# Designing a nanobody against an ABM domain protein

The target is an ABM domain-containing protein from the Bacteroidota/Chlorobiota group, possibly one domain of a longer chain. The site is a mostly helical surface running into a loop and a strand.

Target sequence: MSIEYIRFKIGEEHQFNFVQAIREACKIIAAYPECLNYEIIQCEEDTTLFVWRIAWTSTDAHLNGFRKDKIFEPFYQLMQPFISFIQEMNHYNKIV

Starting nanobody: EVQLVESGGGLVQAGGSLRLSCVASGIGASVDDMAWYRQPPGNERDWVATILDEYIYYADSVKGRFTVSRDNAKNTLYLQMNSLEPEDTATYYCWDFKHLIWGQGTLVTVSS

A model of the two together, with the target as the first chain:
């Protein structure tokens, strides 16, 4: 299992559209068999900071499965306005 | 350190064509996963096109007019812009999806 961790910095003027886009994008990844679960959370100390956590069966299933599947195109169309706001995008192994 | 340098911008008449280049340099540089964005004067950056490995995606406003290509031997991403319109006037940026970095931009001005 691999945890994708995506940190965004989203200015207040973009947050409504960001949340709407994320809601629709989550429907797409939830339908993909290798996506185990997801959550999107907002920082309490700085409301412009968001974290999207997506659990994949493996990093390979994400990068060589989902991202190369035709279902990725509608997902990318939803997310492309916000990609430049990403501050971190990595895969993590659960240690504890 | 990976760096991106755009070039090829300039002044062009409506209906004209222009080819932009984005050269990636530094340790770990590649042009496998890249995007083109543009920032019209006084506006926010808009997505133009994305290339992820062999898949290419275009914004509706540029489909059929703009073409993305790359030369991996030169670590160079290209944007061929045809049938240019005044609304295409913007500073064009390349974005590296793997390193999360921008280039410095190249200005394209389309006159009517």
């Amino acid at each position: 299992m691999s945890i994708e961790y995506i940190r965004f910095k989203i200015g207040e003027e973009h947050q409504f559209n960001f949340v709407q886009a994320i809601r629709e994008a989550c429907k797409i990844i939830a339908a993909y068999p290798e996506c185990l679960n997801y959550e999107i959370i907002q920082c309490e100390e700085d409301t412009t900071l968001f974290v999207w956590r997506i659990a994949w069966t493996s990093t390979d299933a994400h990068l060589n499965g989902f991202r190369k599947d035709k279902i990725f195109e509608p997902f990318y169309q939803l997310m492309q306005p916000f990609i430049s706001f990403i501050q971190e995008m990595n895969h993590y192994n659960k240690i504890v | 350190e990976v760096q991106l340098v755009e070039s090829g911008g300039g002044l062009v008449q409506a209906g004209g064509s222009l080819r932009l280049s984005c050269v990636a340099s530094g340790i770990g540089a590649s042009v496998d996963d890249m995007a083109w964005y543009r920032q019209p004067p006084g506006n926010e950056r808009d997505w133009v096109a994305t290339i992820l490995d062999e898949y290419i995606y275009y914004a509706d406003s540029v489909k059929g007019r703009f073409t993305v290509s790359r030369d991996n031997a030169k670590n160079t991403l290209y944007l061929q812009m045809n049938s240019l319109e005044p609304e295409d006037t913007a500073t064009y940026y390349c974005w590296d999806f793997k390193h999360l970095i921008w280039g410095q931009g190249t200005l394209v001005t389309v006159s009517s």

Numbering is sequential along each chain, with no antibody scheme applied. Every structure and binding effect described here comes from computation, not experiment.

The target offers a basic patch (Arg67, Lys68), a helical face (Phe72, Glu73, Tyr76) and a stretch from Ile83 to Met89. The nanobody's CDR1 and CDR2 meet the first two, and CDR3 mainly meets the third. Each mutant is built on, and compared with, the working design, the best so far.

## Y57K

The Y57K mutant's predicted grip on the target is looser than before. Tyr57 in CDR2 lies against the target's Phe72 and Glu73, whereas the lysine mutant cannot be placed reliably. A flexible, charged chain is probably a poor substitute for the ring, even beside a glutamate.

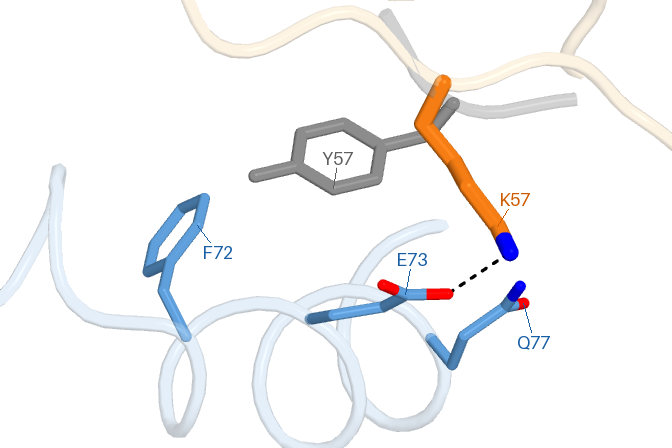
Y57K beside target Phe72, Glu73 and Gln77, with the old side chain gray, the new one orange and target residues blue. Dashes in these pictures mark polar contacts in a single prediction; the discussion ignores those that don't recur across predictions.

## Y57F

The computed effect of Y57F on binding is essentially null. Phenylalanine keeps the contacts with target Phe72 and Glu73, suggesting that the hydroxyl adds little here. Tyr57 stays.

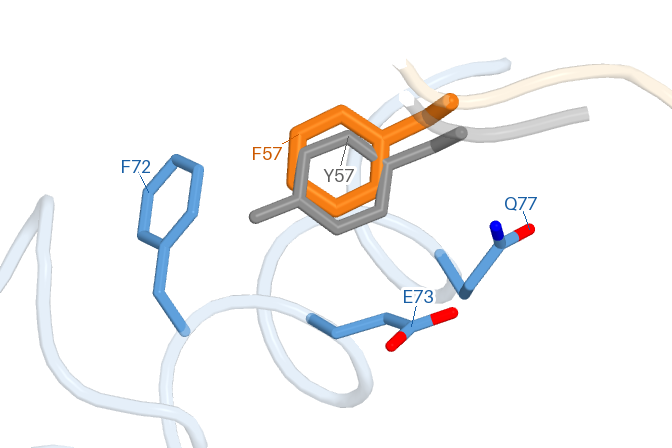
Y57F with target Phe72, Glu73 and Gln77.

## Y55H

For the Y55H mutant, modelled affinity holds steady. Histidine still touches target Lys68 but drops tyrosine's hydrogen bond to its backbone. Binder Tyr37 gains a hydrogen bond to target Tyr76, while the binder's Asp33 and Phe97 lose target Arg67 and Ile83, respectively. The substitution is not kept.

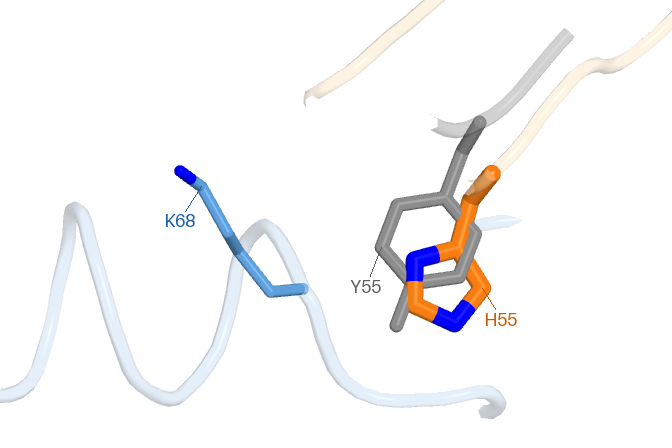
Y55H beside target Lys68.

## A29S

With A29S, predicted binding stays put. Neither side chain at this CDR1 position makes lasting contact with the target, and alanine remains.

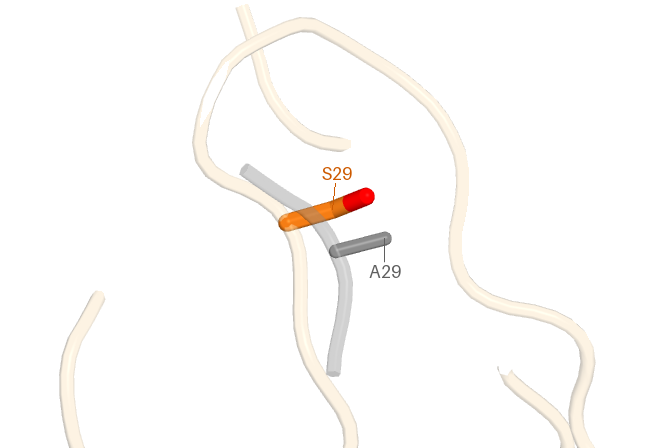
A29S, with no target residue close enough to draw.

## D33N + L100I

The D33N + L100I mutant's grip is predicted to loosen. Binder Asp33 forms a salt bridge with target Arg67, which neutral asparagine cannot do, and Leu100 rests on target Ile86 and Glu88. The mutant has no dependable pose, and the two substitutions' effects cannot be separated.

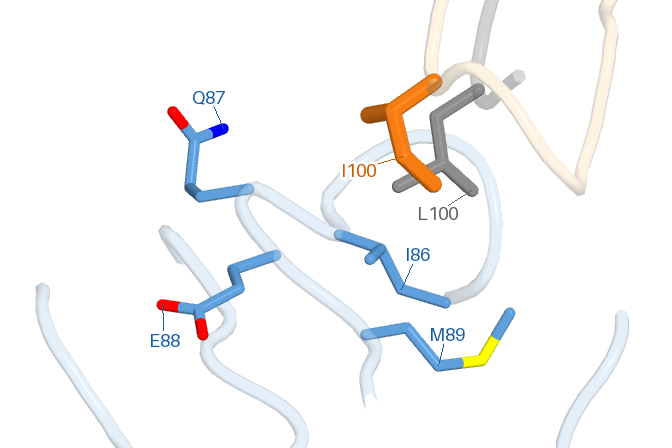
L100I with target Ile86, Gln87, Glu88 and Met89.

## T50N + D53E

The modelled effect of T50N + D53E is unfavorable. Binder Thr50 touches and hydrogen-bonds to target Tyr76, and Asp53 pairs with target Lys68. Both replacements are polar but longer, so either might spoil the geometry, though no reliable pose is available to show how.

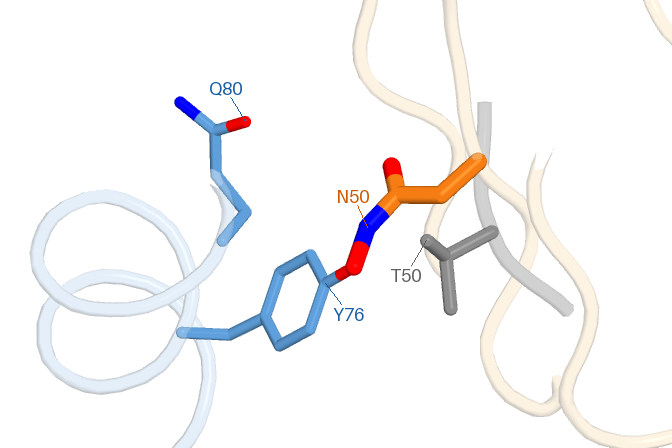
T50N near target Tyr76 and Gln80.

## T50L + L100W

For T50L + L100W, predicted affinity declines sharply. Leucine cannot make Thr50's hydrogen bond to target Tyr76, and tryptophan adds considerable bulk near target Ile86. Either could be responsible, and the binding position is again uncertain.

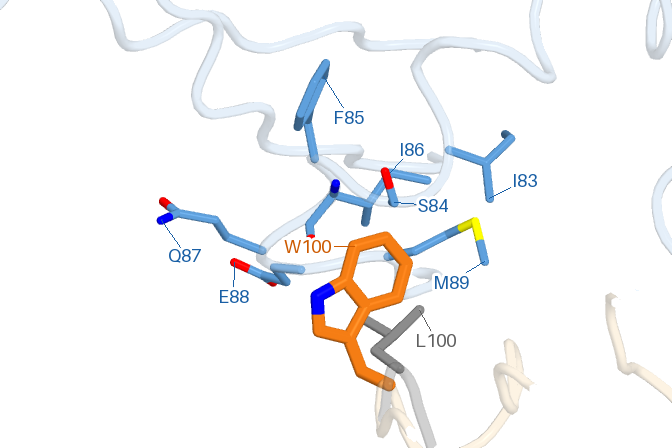
L100W laid onto the earlier design's pose, beside target residues Ile83 through Met89.

## E54P + Y55H

With E54P + Y55H, computed binding goes up. Glu54 has no stable partner, but Pro54 rests against target Lys68, while His55 retains tyrosine's packing and backbone hydrogen bond there. Binder Glu44 loses both a like-charge approach to target Glu13 and a hydrogen bond to His14.

Since Y55H alone was neutral, the gain probably needs the proline, which may stiffen CDR2, perhaps in concert with histidine. Both substitutions enter the working design.

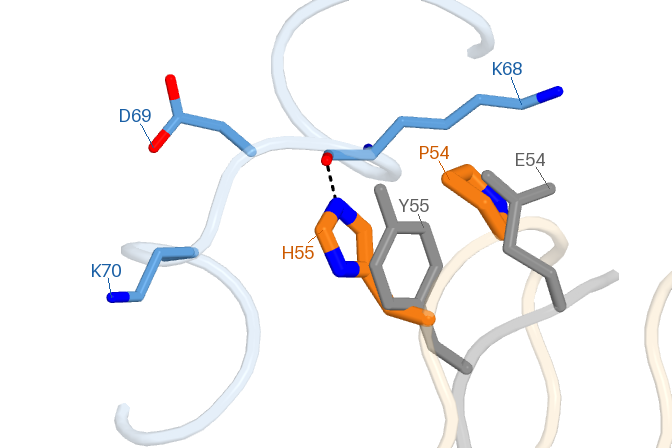
E54P + Y55H with target Lys68, Asp69 and Lys70.

## L100I

The L100I mutant's predicted grip is tighter. Isoleucine keeps leucine's contacts with target Ile86 and Gln87 and exchanges Glu88 for Met89, a plausibly better partner for a hydrophobic side chain. In CDR2, Asp53 makes a salt bridge to target Lys68, His55 shifts its packing from Lys68 to Phe72, and Tyr57 leaves Phe72.

Ile100 is carried forward. The result casts suspicion on D33N in the earlier pair, although the background has changed.

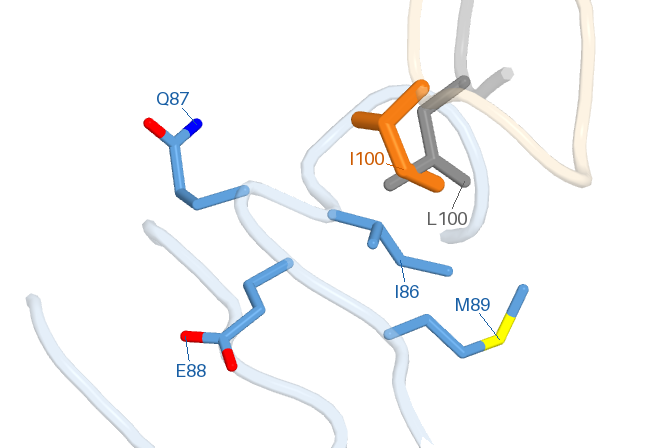
L100I beside target Ile86, Gln87, Glu88 and Met89.

## T50I

The computed effect of T50I is unfavorable. Isoleucine gives up the hydrogen bond and packing with target Tyr76 and touches Ile83 instead. The interface rearranges, gaining some contacts but losing the salt bridge from binder Asp53 to target Lys68. Threonine's small size and hydroxyl appear well matched to Tyr76.

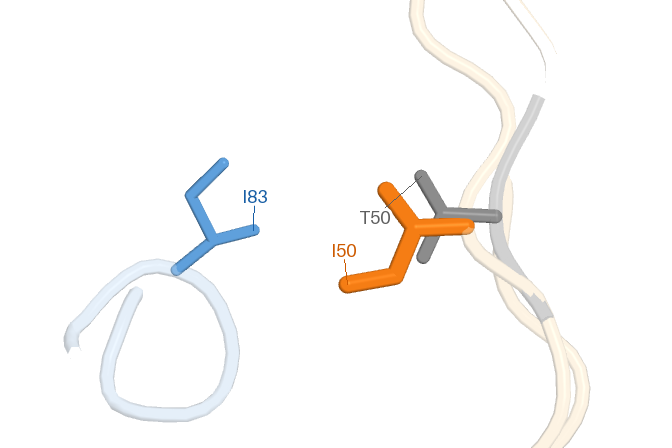
T50I near target Ile83, with the old binder laid onto the new pose.

## D53K

For the D53K mutant, modelled affinity declines. Aspartate's salt bridge with target Lys68 gives way to a glancing contact, as expected when two positive side chains face each other.

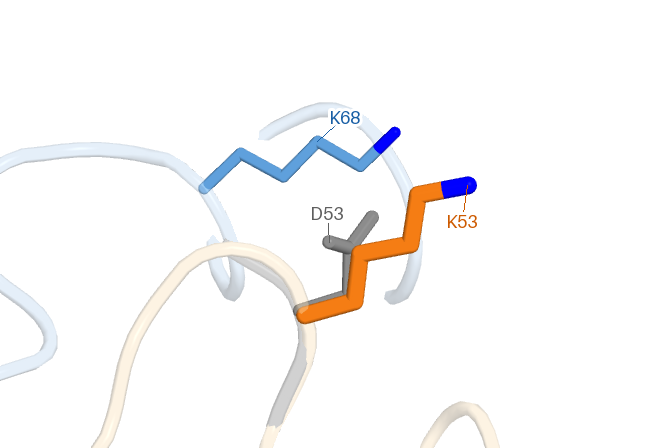
D53K beside target Lys68.

## I100V

With I100V, predicted binding goes down. Valine still reaches target Ile86 and Met89 but misses Gln87, and binder Asp53 loses its salt bridge. One carbon shorter, valine may fill this spot less well.

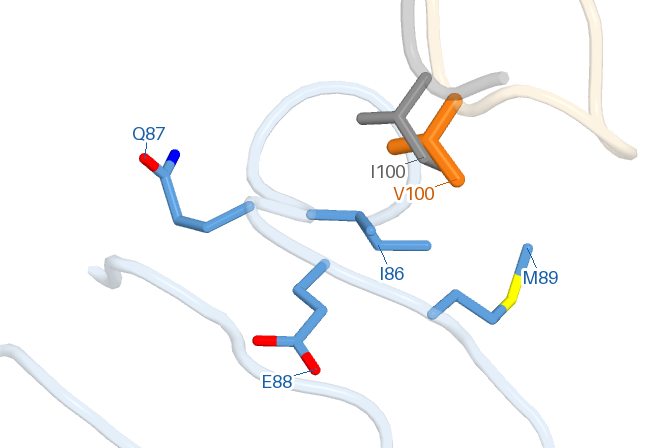
I100V with target Ile86, Gln87, Glu88 and Met89.

## H55R

The H55R mutant's computed grip is looser. Histidine hydrogen-bonds to the target's Arg67 backbone and touches Phe72. Arginine moves both interactions to Lys68, and binder Asp53's salt bridge disappears. Added positive charge probably suits this basic patch poorly.

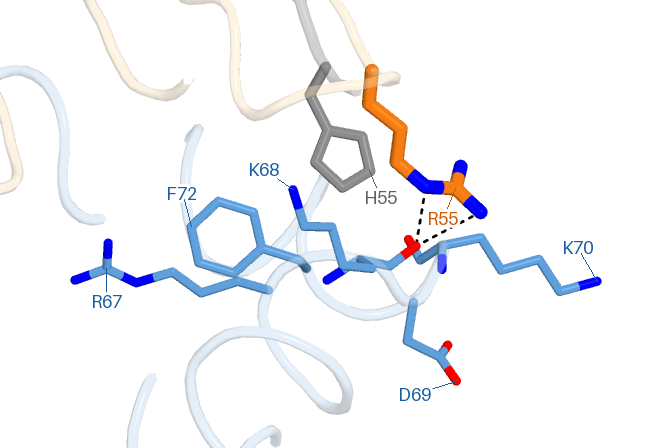
H55R with target Arg67, Lys68, Asp69, Lys70 and Phe72.

## Y57R

The predicted effect of Y57R is strongly unfavorable. Tyr57 now lies against target Glu73 and Tyr76, and with arginine no trustworthy pose emerges. As with lysine, a long cation seems unable to stand in for the ring.

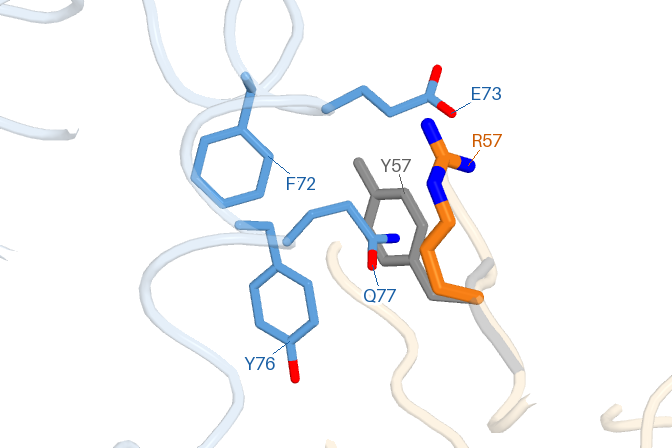
Y57R laid onto the earlier design's pose, near target Phe72, Glu73, Tyr76 and Gln77.

## Y57F

For Y57F on the current working design, modelled affinity improves greatly. Phenylalanine keeps target Glu73 and Tyr76 and adds Phe72. Binder His55 gains packing on target Lys68 and a hydrogen bond to Glu73, while Asp53 gains a backbone hydrogen bond to Lys68.

This substitution was neutral before positions 54, 55 and 100 changed, so its value depends on context. Removing the hydroxyl may let the remodelled loop settle closer. Phe57 is kept.

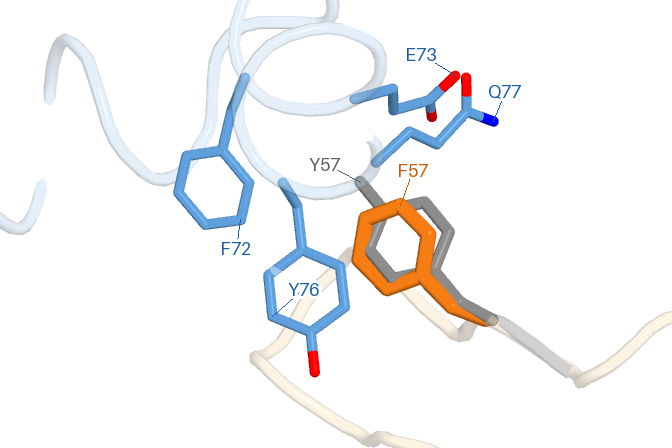
Y57F with target Phe72, Glu73, Tyr76 and Gln77.

## K98R + I100L

With K98R + I100L, predicted binding is about unchanged. Binder position 98 stays out of steady contact, and Leu100 keeps target Ile86 and Gln87 while adding Glu88. Isoleucine's earlier advantage is not evident in this background, but neither substitution is adopted.

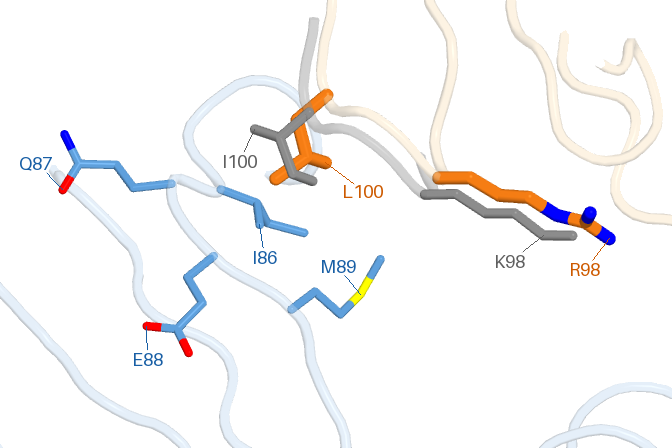
K98R + I100L, with target Ile86, Gln87, Glu88 and Met89.

## K98R

The K98R mutant's computed grip is neither tighter nor looser. Neither residue engages the target consistently, which suggests that I100L was also neutral in the preceding pair. Lys98 stays.

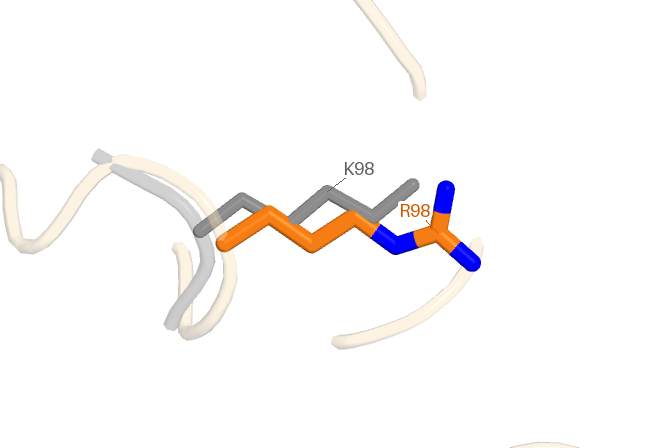
K98R, with no target residue close enough to draw.

## The resulting design

The best design carries E54P + Y55H + Y57F + L100I. It is predicted to bind far better than the starting nanobody, with a confidently modelled interface.

Final sequence: EVQLVESGGGLVQAGGSLRLSCVASGIGASVDDMAWYRQPPGNERDWVATILDPHIFYADSVKGRFTVSRDNAKNTLYLQMNSLEPEDTATYYCWDFKHIIWGQGTLVTVSS

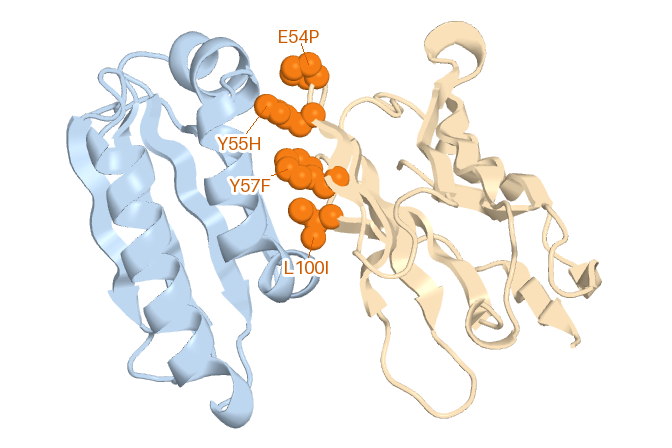
The final complex, with the target pale blue, the binder pale orange and side chains that differ from the start as orange spheres.

## What this target wants

The predictions favor a CDR2 that fits closely along the target's helical face. That means an aromatic ring at binder position 57, preferably phenylalanine, against Phe72, Glu73 and Tyr76, and threonine at 50 to hydrogen-bond with Tyr76. Binder Leu52 and Phe97 add packing on that same tyrosine.

At the basic patch, they favor binder Pro54 together with His55, flanked by aspartates. Asp33 pairs with target Arg67, while Asp53 ends with a backbone hydrogen bond to Lys68 in place of its salt bridge. Binder position 100 suits isoleucine or, in the final background, leucine against target Ile86 and Gln87. Positions 29 and 98 tolerate the conservative changes tried.

The predictions argue against lysine or arginine where tried at binder positions 53, 55 and 57, isoleucine at 50, and valine at 100. D33N, T50N, T50L, D53E and L100W also warrant caution, though each was tested only in a pair.